Case study: an antibody Fv against a cupredoxin-like domain from Azospirillum

A phenylalanine in a loop, with acidic residues just before it and a histidine and a proline just after, is the most distinctive feature of this site. It belongs to an EfeO-type cupredoxin-like domain-containing protein from Azospirillum, the target of the antibody Fv followed here. The structures, and the binding outcomes drawn from them, were all computed; nothing was measured.

Target: MSAAASPTLAGDDPSFIIEFNDGTMSPQRLEVPADTRFELRLVNKGRTPAEFESLPLRKEKVLAPESESFMVIKGLDPGEYPFFDDFHPEAPPAVLVAK
Starting design: VH: EVQLVQSGPEVKKPGASIKVSCRASGYTFTDYAMTWVRQAPGQGLEWMGWIIPLIDYTNSAQKFQGRVTMTTDTSTSTAYMEVRSLRSDDTAVYYCARVKLGFHGLDGLDYWGQGTLVTVSS VL: DIVMTQSPLSLPVTLGQPASISCRSSRGLYAPLRGNGLNWFQQRPGQSPRRLIHNASIRDSGVPDRFSGSGSRTDFTLKISRVEAEDVGVYYCMQAFGEPLTFGQGTKVEIK

The predicted pose of the binder on its target:
Amino acid sequence: MSAAASPTLAGDDPSFIIEFNDGTMSPQRLEVPADTRFELRLVNKGRTPAEFESLPLRKEKVLAPESESFMVIKGLDPGEYPFFDDFHPEAPPAVLVAK
Amino acid sequence: EVQLVQSGPEVKKPGASIKVSCRASGYTFTDYAMTWVRQAPGQGLEWMGWIIPLIDYTNSAQKFQGRVTMTTDTSTSTAYMEVRSLRSDDTAVYYCARVKLGFHGLDGLDYWGQGTLVTVSS
Amino acid sequence: DIVMTQSPLSLPVTLGQPASISCRSSRGLYAPLRGNGLNWFQQRPGQSPRRLIHNASIRDSGVPDRFSGSGSRTDFTLKISRVEAEDVGVYYCMQAFGEPLTFGQGTKVEIK
């Protein structure tokens, strides 16, 4: 497993972190650059599974308890991209803000 | 075509174990969780637990804690559910049923196996 | 655990007449962006359960349009607009909102 602060990918992609913990997601609003490729690191600190799921991004990633992973997001138009944890439907959705 | 084909019926004595298999076909096995549900004669449906092969995660209802083990073999797309220390009140039909992961929301159990009758008698 | 309560438990109906089955949950089943975690199943005599409705109101493929689901949060209804002989069986609601997944007690539909 990679460390909490993963090394920069080859090249200069900015990197952002979303943390899951048994029904919480942090941050609730994550600002990312528009029209820019970036890495999104997903860290599940909880003892239950988690899932990053965003319908407008058409992206999902299932995370085992106490694990981490990442995905690369190709340039987004400016706007808001809600996401949620499908394993914790009681949790309020969070949002990725591209600007 | 999605199919879930379960192992055949069994008769067991109290104290024994039973391992029921559920072979899946027609879909990508690791995109789904596999759920086990049982039904005692003349009774309703009871959720036993589930396994998510993609992340090797299992959880079972508190009632079955310590007695139930769920596993998968992804090379054969087969799920297994074992109940140990069988009692007469474990007599039931045992079903497997799949649950979509991802964009399908809070839905599940769209396809069911044919059921496996397990009879526990002295 | 989320308790699912069905009403009635026994429902004799006349062929061609409507039938209605109620399901109430002990807590709300609505999740923002995803809908209601409520499914309906039919179990014909001697058969495995078959899902009819998911997300409270979305009919599964191949399910006749005489079946419809409605409701939200804690109160849900399955309706059969005109009962046919093949509709005999036990109907279950199930919540998929949280573990453990839980079913209603079942409603036995019979032709009288």

Numbering runs sequentially along each chain. Binder residues carry the prefix H: or L:, and target residues carry none.

The phenylalanine is F87. Around it lie D85, D86, H88, P89 and E90. To one side is a greasy patch of P49, V62, L63, A64 and P65; L55, F84 and P93 add further hydrophobic surface, and E51 and E53 more acid. In the starting model, CDR-H2 covered the greasy patch and touched F87, CDR-H3 ran along E51, E53 and L55, and the light chain, through CDR-L1 and L:F97, held F84, D86, P89, E90 and P93. Each round below was compared with the baseline, the best design so far.

1. Round 1 made the substitution L:R34K in CDR-L1. The variant was a far poorer predicted binder, and the baseline stayed. L:R34 had packed against F84, D86 and P89, formed a salt bridge with D86, and hydrogen-bonded to the backbone of D85 and P89. With lysine the model found no reliable placement, so there are no new contacts to compare. Keeping the positive charge was evidently not enough.

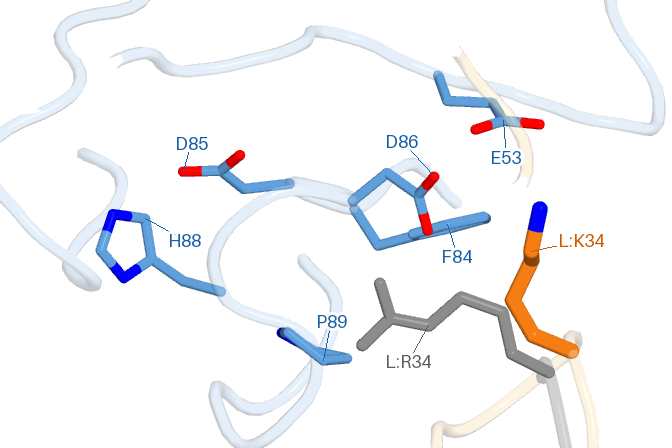
L:R34K beside target residues F84, D85, D86 and P89, with the old side chain gray, the new one orange and the target blue. Throughout, dashed lines are the polar contacts of just the one model drawn; the text counts only contacts that most of the models share.

2. Round 2 tested L:R34Q at the same position. It ranked better than the starting design and became the baseline. Glutamine gave up the salt bridge and the contacts with P89, keeping its packing on F84 and a hydrogen bond to D86. One possible reason is that a neutral polar side chain can serve D86 without the cost of burying a full charge.

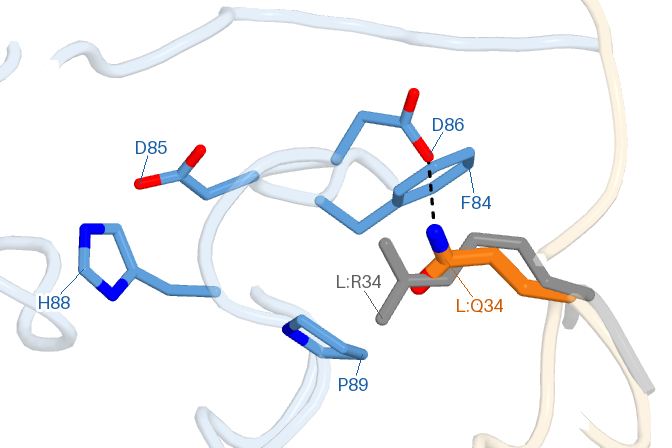
L:R34Q beside target residues F84, D85, D86 and P89.

3. Round 3 paired H:I52L in CDR-H2 with L:F97G in CDR-L3. Predicted binding was far weaker, and the baseline stood. H:I52 had packed on F87, and L:F97 on P89 and E90. No trustworthy pose emerged for the pair. Glycine has no side chain to replace the lost aromatic ring, which may have contributed, but the two changes cannot be separated.

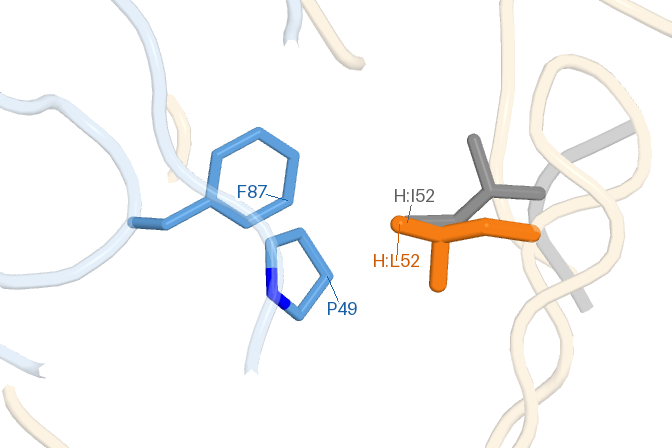
H:I52L beside target residues P49 and F87.

4. Round 4 introduced H:Y57D in CDR-H2. This variant was predicted to bind far worse and was not carried forward. H:Y57 had lain against P49 and P65; the aspartate variant gave no dependable pose. A small, charged side chain is probably a poor substitute for an aromatic ring facing two prolines.

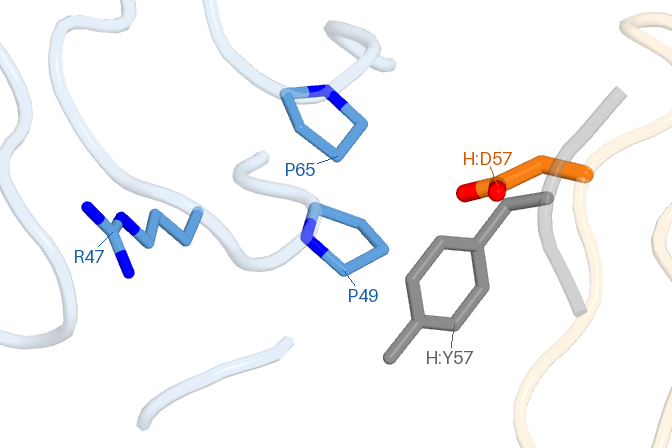
H:Y57D laid onto the earlier design's pose, beside target residues R47, P49 and P65.

5. Round 5 combined L:L33N in CDR-L1 with L:F97R in CDR-L3. The pair ranked far worse, leaving the baseline unchanged. L:L33 had packed on F84 and P93, and L:F97 on P89 and E90. The model could not place the variant reliably. Both substitutions put polar groups where hydrophobic ones had been, a likely handicap, though neither can be blamed alone.

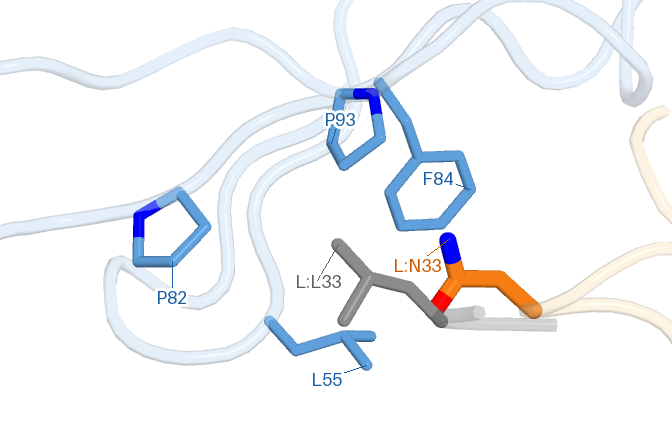
L:L33N beside target residues L55, P82, F84 and P93.

6. Round 6 changed H:I55M in CDR-H2. Predicted binding was weaker, so the baseline was kept. H:I55 had covered P49, V62, L63 and A64; methionine held all but L63, and the neighboring H:L54 lost its packing on V62. Since both side chains are hydrophobic, shape is a likelier cause than polarity.

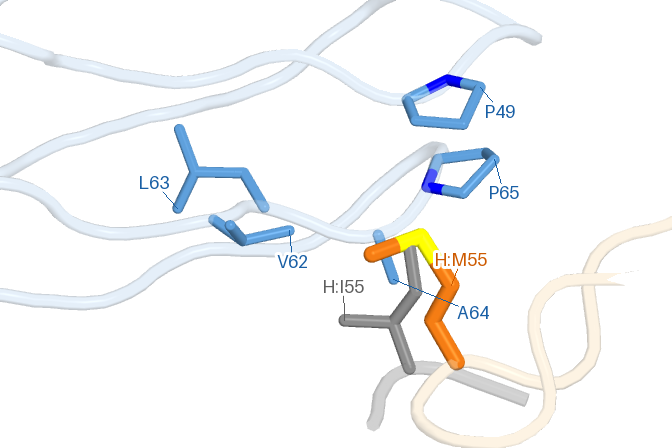
H:I55M beside target residues P49, V62, L63 and A64.

7. Round 7 placed histidine in CDR-L3 with L:F97H. It was a poorer predicted binder, and the baseline remained. L:F97 had packed on both P89 and E90, whereas histidine kept only P89. Its smaller, more polar ring probably offers less hydrophobic cover.

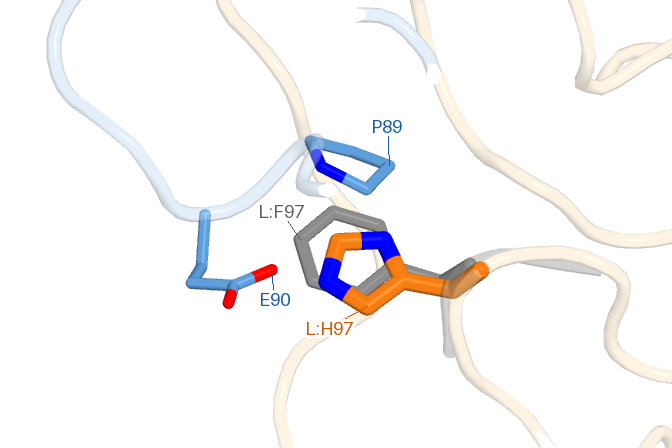
L:F97H beside target residues P89 and E90.

8. Round 8 joined H:I55M to H:Y57N, both in CDR-H2. The double variant was predicted to bind far worse, and the baseline held. The isoleucine's cover of P49, V62, L63 and A64 and the tyrosine's of P49 and P65 were both at stake, and no firm pose resulted. H:I55M alone had done less damage in round 6, which suggests that losing the tyrosine ring added to the harm.

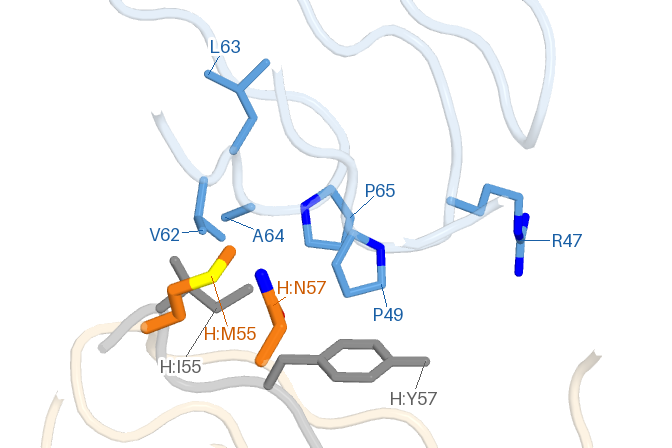
H:I55M and H:Y57N beside target residues P49, V62, L63, A64 and P65.

9. Round 9 brought together H:F103H in CDR-H3 and L:L33F in CDR-L1. The pair ranked better and became the new baseline. H:F103 had made a backbone hydrogen bond to E53 and packed on R58, K59 and E60; histidine only grazed E53, E60 and D86. L:F33 kept F84 and P93 and added L55 and P82. L:Q34 gained a hydrogen bond to the backbone of D86, while H:I55 lost L63. The larger aromatic ring may explain the gain, but the histidine's share is unknown.

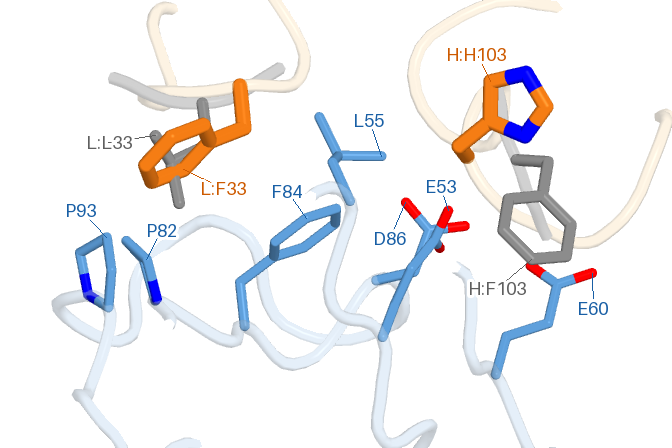
L:L33F and H:F103H beside target residues E53, L55, P82, F84, D86 and P93.

10. Round 10 replaced a CDR-L1 proline through L:P32I. Predicted binding was weaker, and the baseline stayed in place. L:P32 had packed on P93, and isoleucine scarcely met it. Being hydrophobic was not sufficient here; the proline's compact shape may matter.

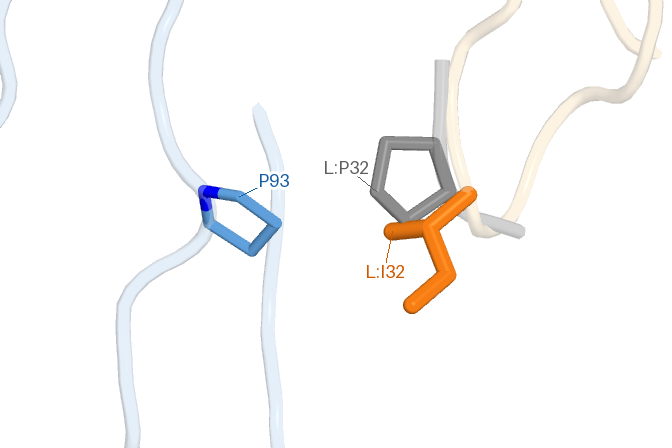
L:P32I beside target residue P93.

11. Round 11 coupled H:G102R in CDR-H3 with L:F33S in CDR-L1. The result ranked far worse and was dropped. H:G102 had made a backbone hydrogen bond to D86; arginine came only marginally near E51 and D86. Serine kept F84 but lost L55, P82 and P93, and L:P32 let go of P93 too. The small, polar serine probably left hydrophobic surface uncovered, though the arginine's part was not isolated.

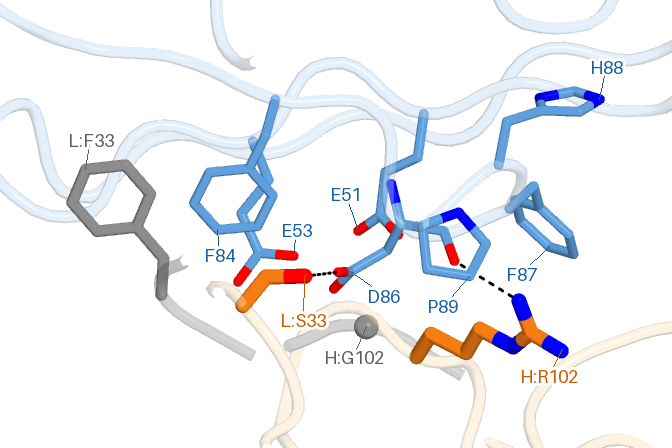
L:F33S and H:G102R beside target residues E51, F84, D86 and F87.

12. Round 12 set H:G105D in CDR-H3 alongside L:Q34R in CDR-L1. The pair was a poorer predicted binder, and the baseline was retained. L:R34 regained a salt bridge with D86 and packing on P89, kept a hydrogen bond to the D86 backbone, and lost F84. H:G105 had barely met D86, and aspartate made no steady contact. H:I55 recovered L63, but H:L106 lost P89. Adding negative charge near D86 may have hurt, yet the two effects remain entangled.

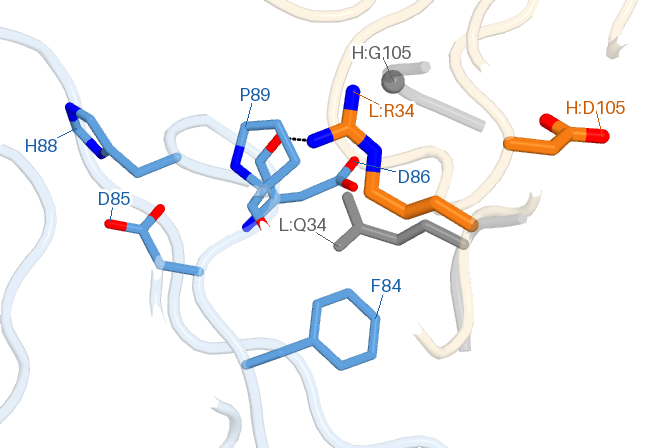
L:Q34R and H:G105D beside target residues F84, D85, D86 and P89.

13. Round 13 tried L:Q34E in CDR-L1. It was predicted to bind worse, and the baseline did not change. Glutamine had hydrogen-bonded to D86, including its backbone; glutamate kept the packing on F84 but only lay against D86, without those bonds. H:I55 regained L63. Two negative charges close together probably repelled each other.

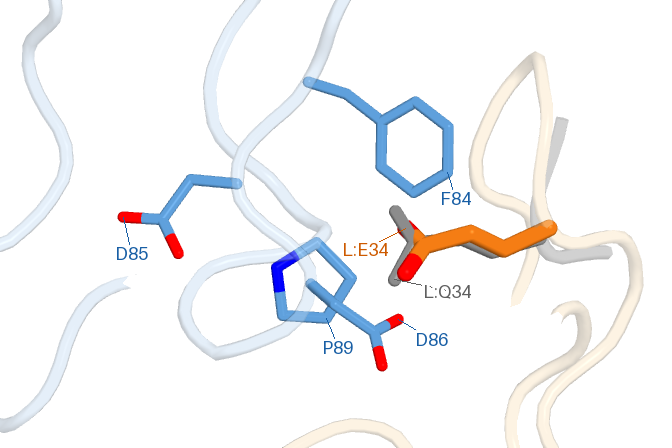
L:Q34E beside target residues F84, D85, D86 and P89.

14. Round 14 made H:H103Y and H:G105K, both in CDR-H3. The variant ranked level with the baseline, which was therefore kept. Tyrosine made a backbone hydrogen bond to E53 and packed on L55, where histidine had only grazed E53, E60 and D86. Lysine packed on D86 and F87, which glycine had hardly reached. The contacts do not explain why this brought no predicted gain.

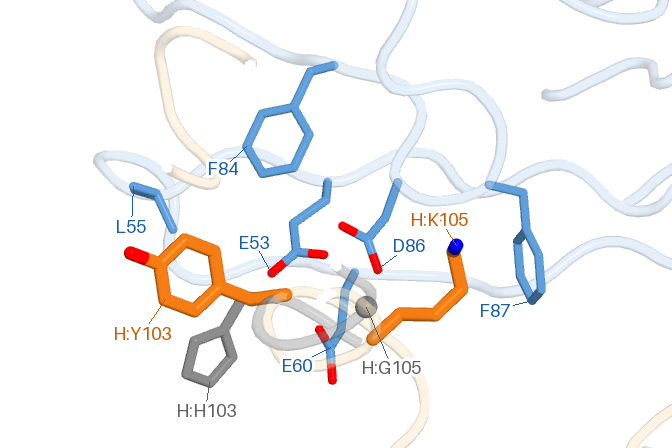
H:H103Y and H:G105K beside target residues E53, L55, D86 and F87.

15. Round 15 tested H:G105R in CDR-H3. Predicted binding was stronger, and this design became the baseline. Where glycine had barely met D86, arginine hydrogen-bonded to its backbone and packed on F87. H:H103 now hydrogen-bonded to E53 and packed on E53 and L55. A long, positively charged side chain plausibly suits this acidic edge beside an aromatic ring.

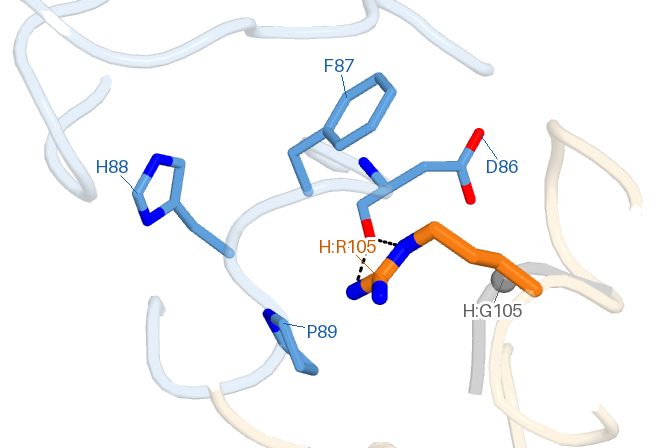
H:G105R beside target residues D86, F87, H88 and P89.

16. Round 16 combined H:R105V in CDR-H3 with L:A31V in CDR-L1. The pair was predicted to bind far worse, and the baseline stood. Valine at H:105 only skimmed D86, losing the hydrogen bond and F87, while L:V31 still packed on P89 as alanine had. H:L101 lost F87, H:L106 lost P89 and L:F33 lost L55. Removing the arginine is the likelier cause, but this was not tested alone.

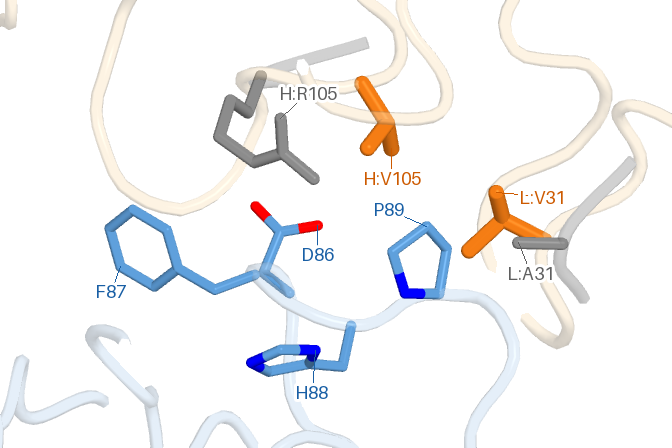
H:R105V and L:A31V beside target residues D86, F87, H88 and P89.

17. Round 17 substituted H:T58S in CDR-H2. Predicted binding was essentially unchanged, and the baseline was kept. Neither threonine nor serine made steady contact with the target, which fits the flat result.

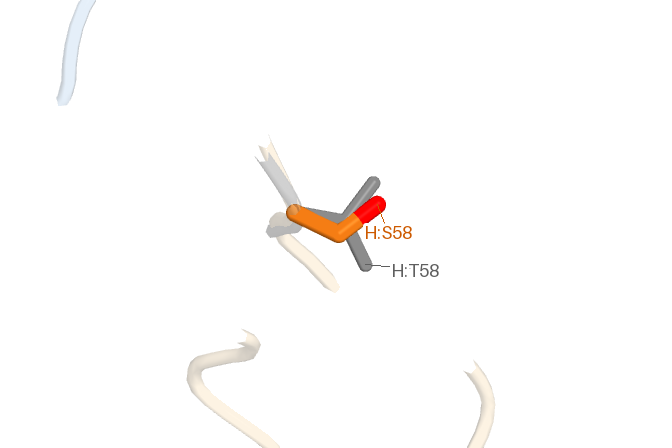
H:T58S, with no target residue close enough to be drawn.

18. Round 18 put H:G102S in CDR-H3 together with L:F33V in CDR-L1. The pair ranked worse and was set aside. H:G102 had made a backbone hydrogen bond to E51; serine only brushed E51, E53, E60 and D86. Valine kept F84 and P93 but lost L55 and P82. H:L101 lost F87, and L:Q34 its hydrogen bond to the D86 backbone. Valine's smaller size may account for part of this, but the serine cannot be excluded.

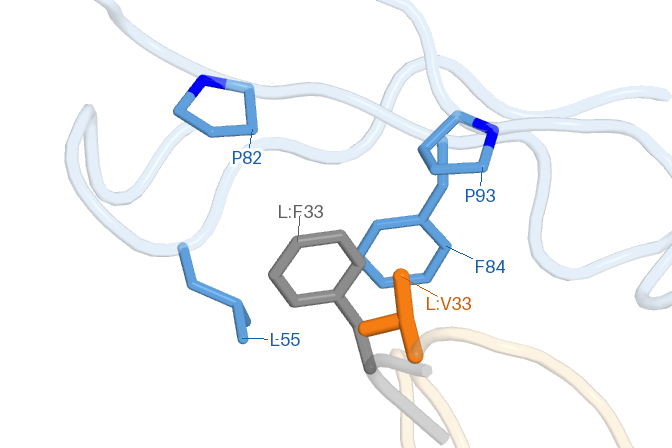
L:F33V beside target residues L55, P82, F84 and P93.

The best design overall was that of round 15, carrying L:R34Q, H:F103H, L:L33F and H:G105R. It was predicted to bind far better than the starting design.

Final design: VH: EVQLVQSGPEVKKPGASIKVSCRASGYTFTDYAMTWVRQAPGQGLEWMGWIIPLIDYTNSAQKFQGRVTMTTDTSTSTAYMEVRSLRSDDTAVYYCARVKLGHHRLDGLDYWGQGTLVTVSS VL: DIVMTQSPLSLPVTLGQPASISCRSSRGLYAPFQGNGLNWFQQRPGQSPRRLIHNASIRDSGVPDRFSGSGSRTDFTLKISRVEAEDVGVYYCMQAFGEPLTFGQGTKVEIK

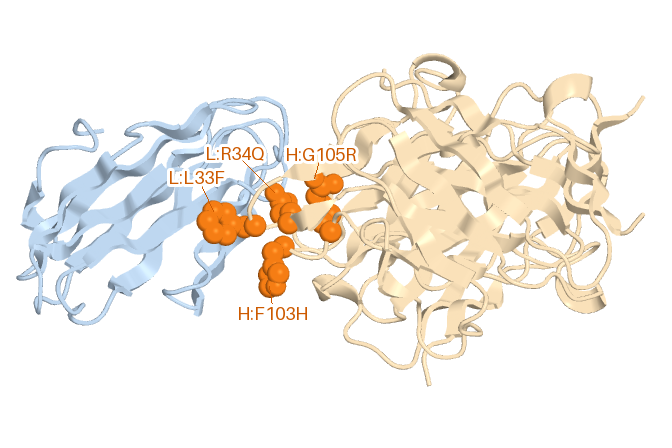
The whole final complex, with the target pale blue, the binder pale orange and the side chains that differ from the start as orange spheres.

What this target wants from a binder

The predictions favor hydrophobic cover with a few well-placed polar groups. In CDR-H2, H:I55 should stay isoleucine over P49, V62 and A64, and H:57 should stay aromatic against P49 and P65; aspartate there was heavily penalized. In the light chain, L:F97 suited P89 and E90 better than histidine did, and L:P32 suited P93 better than isoleucine.

L:33 appears to want a large aromatic side chain reaching L55, P82, F84 and P93. Asparagine, serine and valine all accompanied losses, but every change there came with another. At L:34, neutral glutamine was favored beside D86; lysine and glutamate did worse, as did arginine, although its return was paired with H:G105D.

At H:105, arginine was favored for reaching both D86 and F87. Aspartate and valine came with losses, and lysine with no change, each alongside a second substitution. H:G102 is best left as glycine, with the same caution, since its backbone bonds to the acidic edge. H:103 tolerated histidine, and tyrosine was no clear improvement. Above all, avoid negative charge near D86 and small or polar replacements over the hydrophobic surface.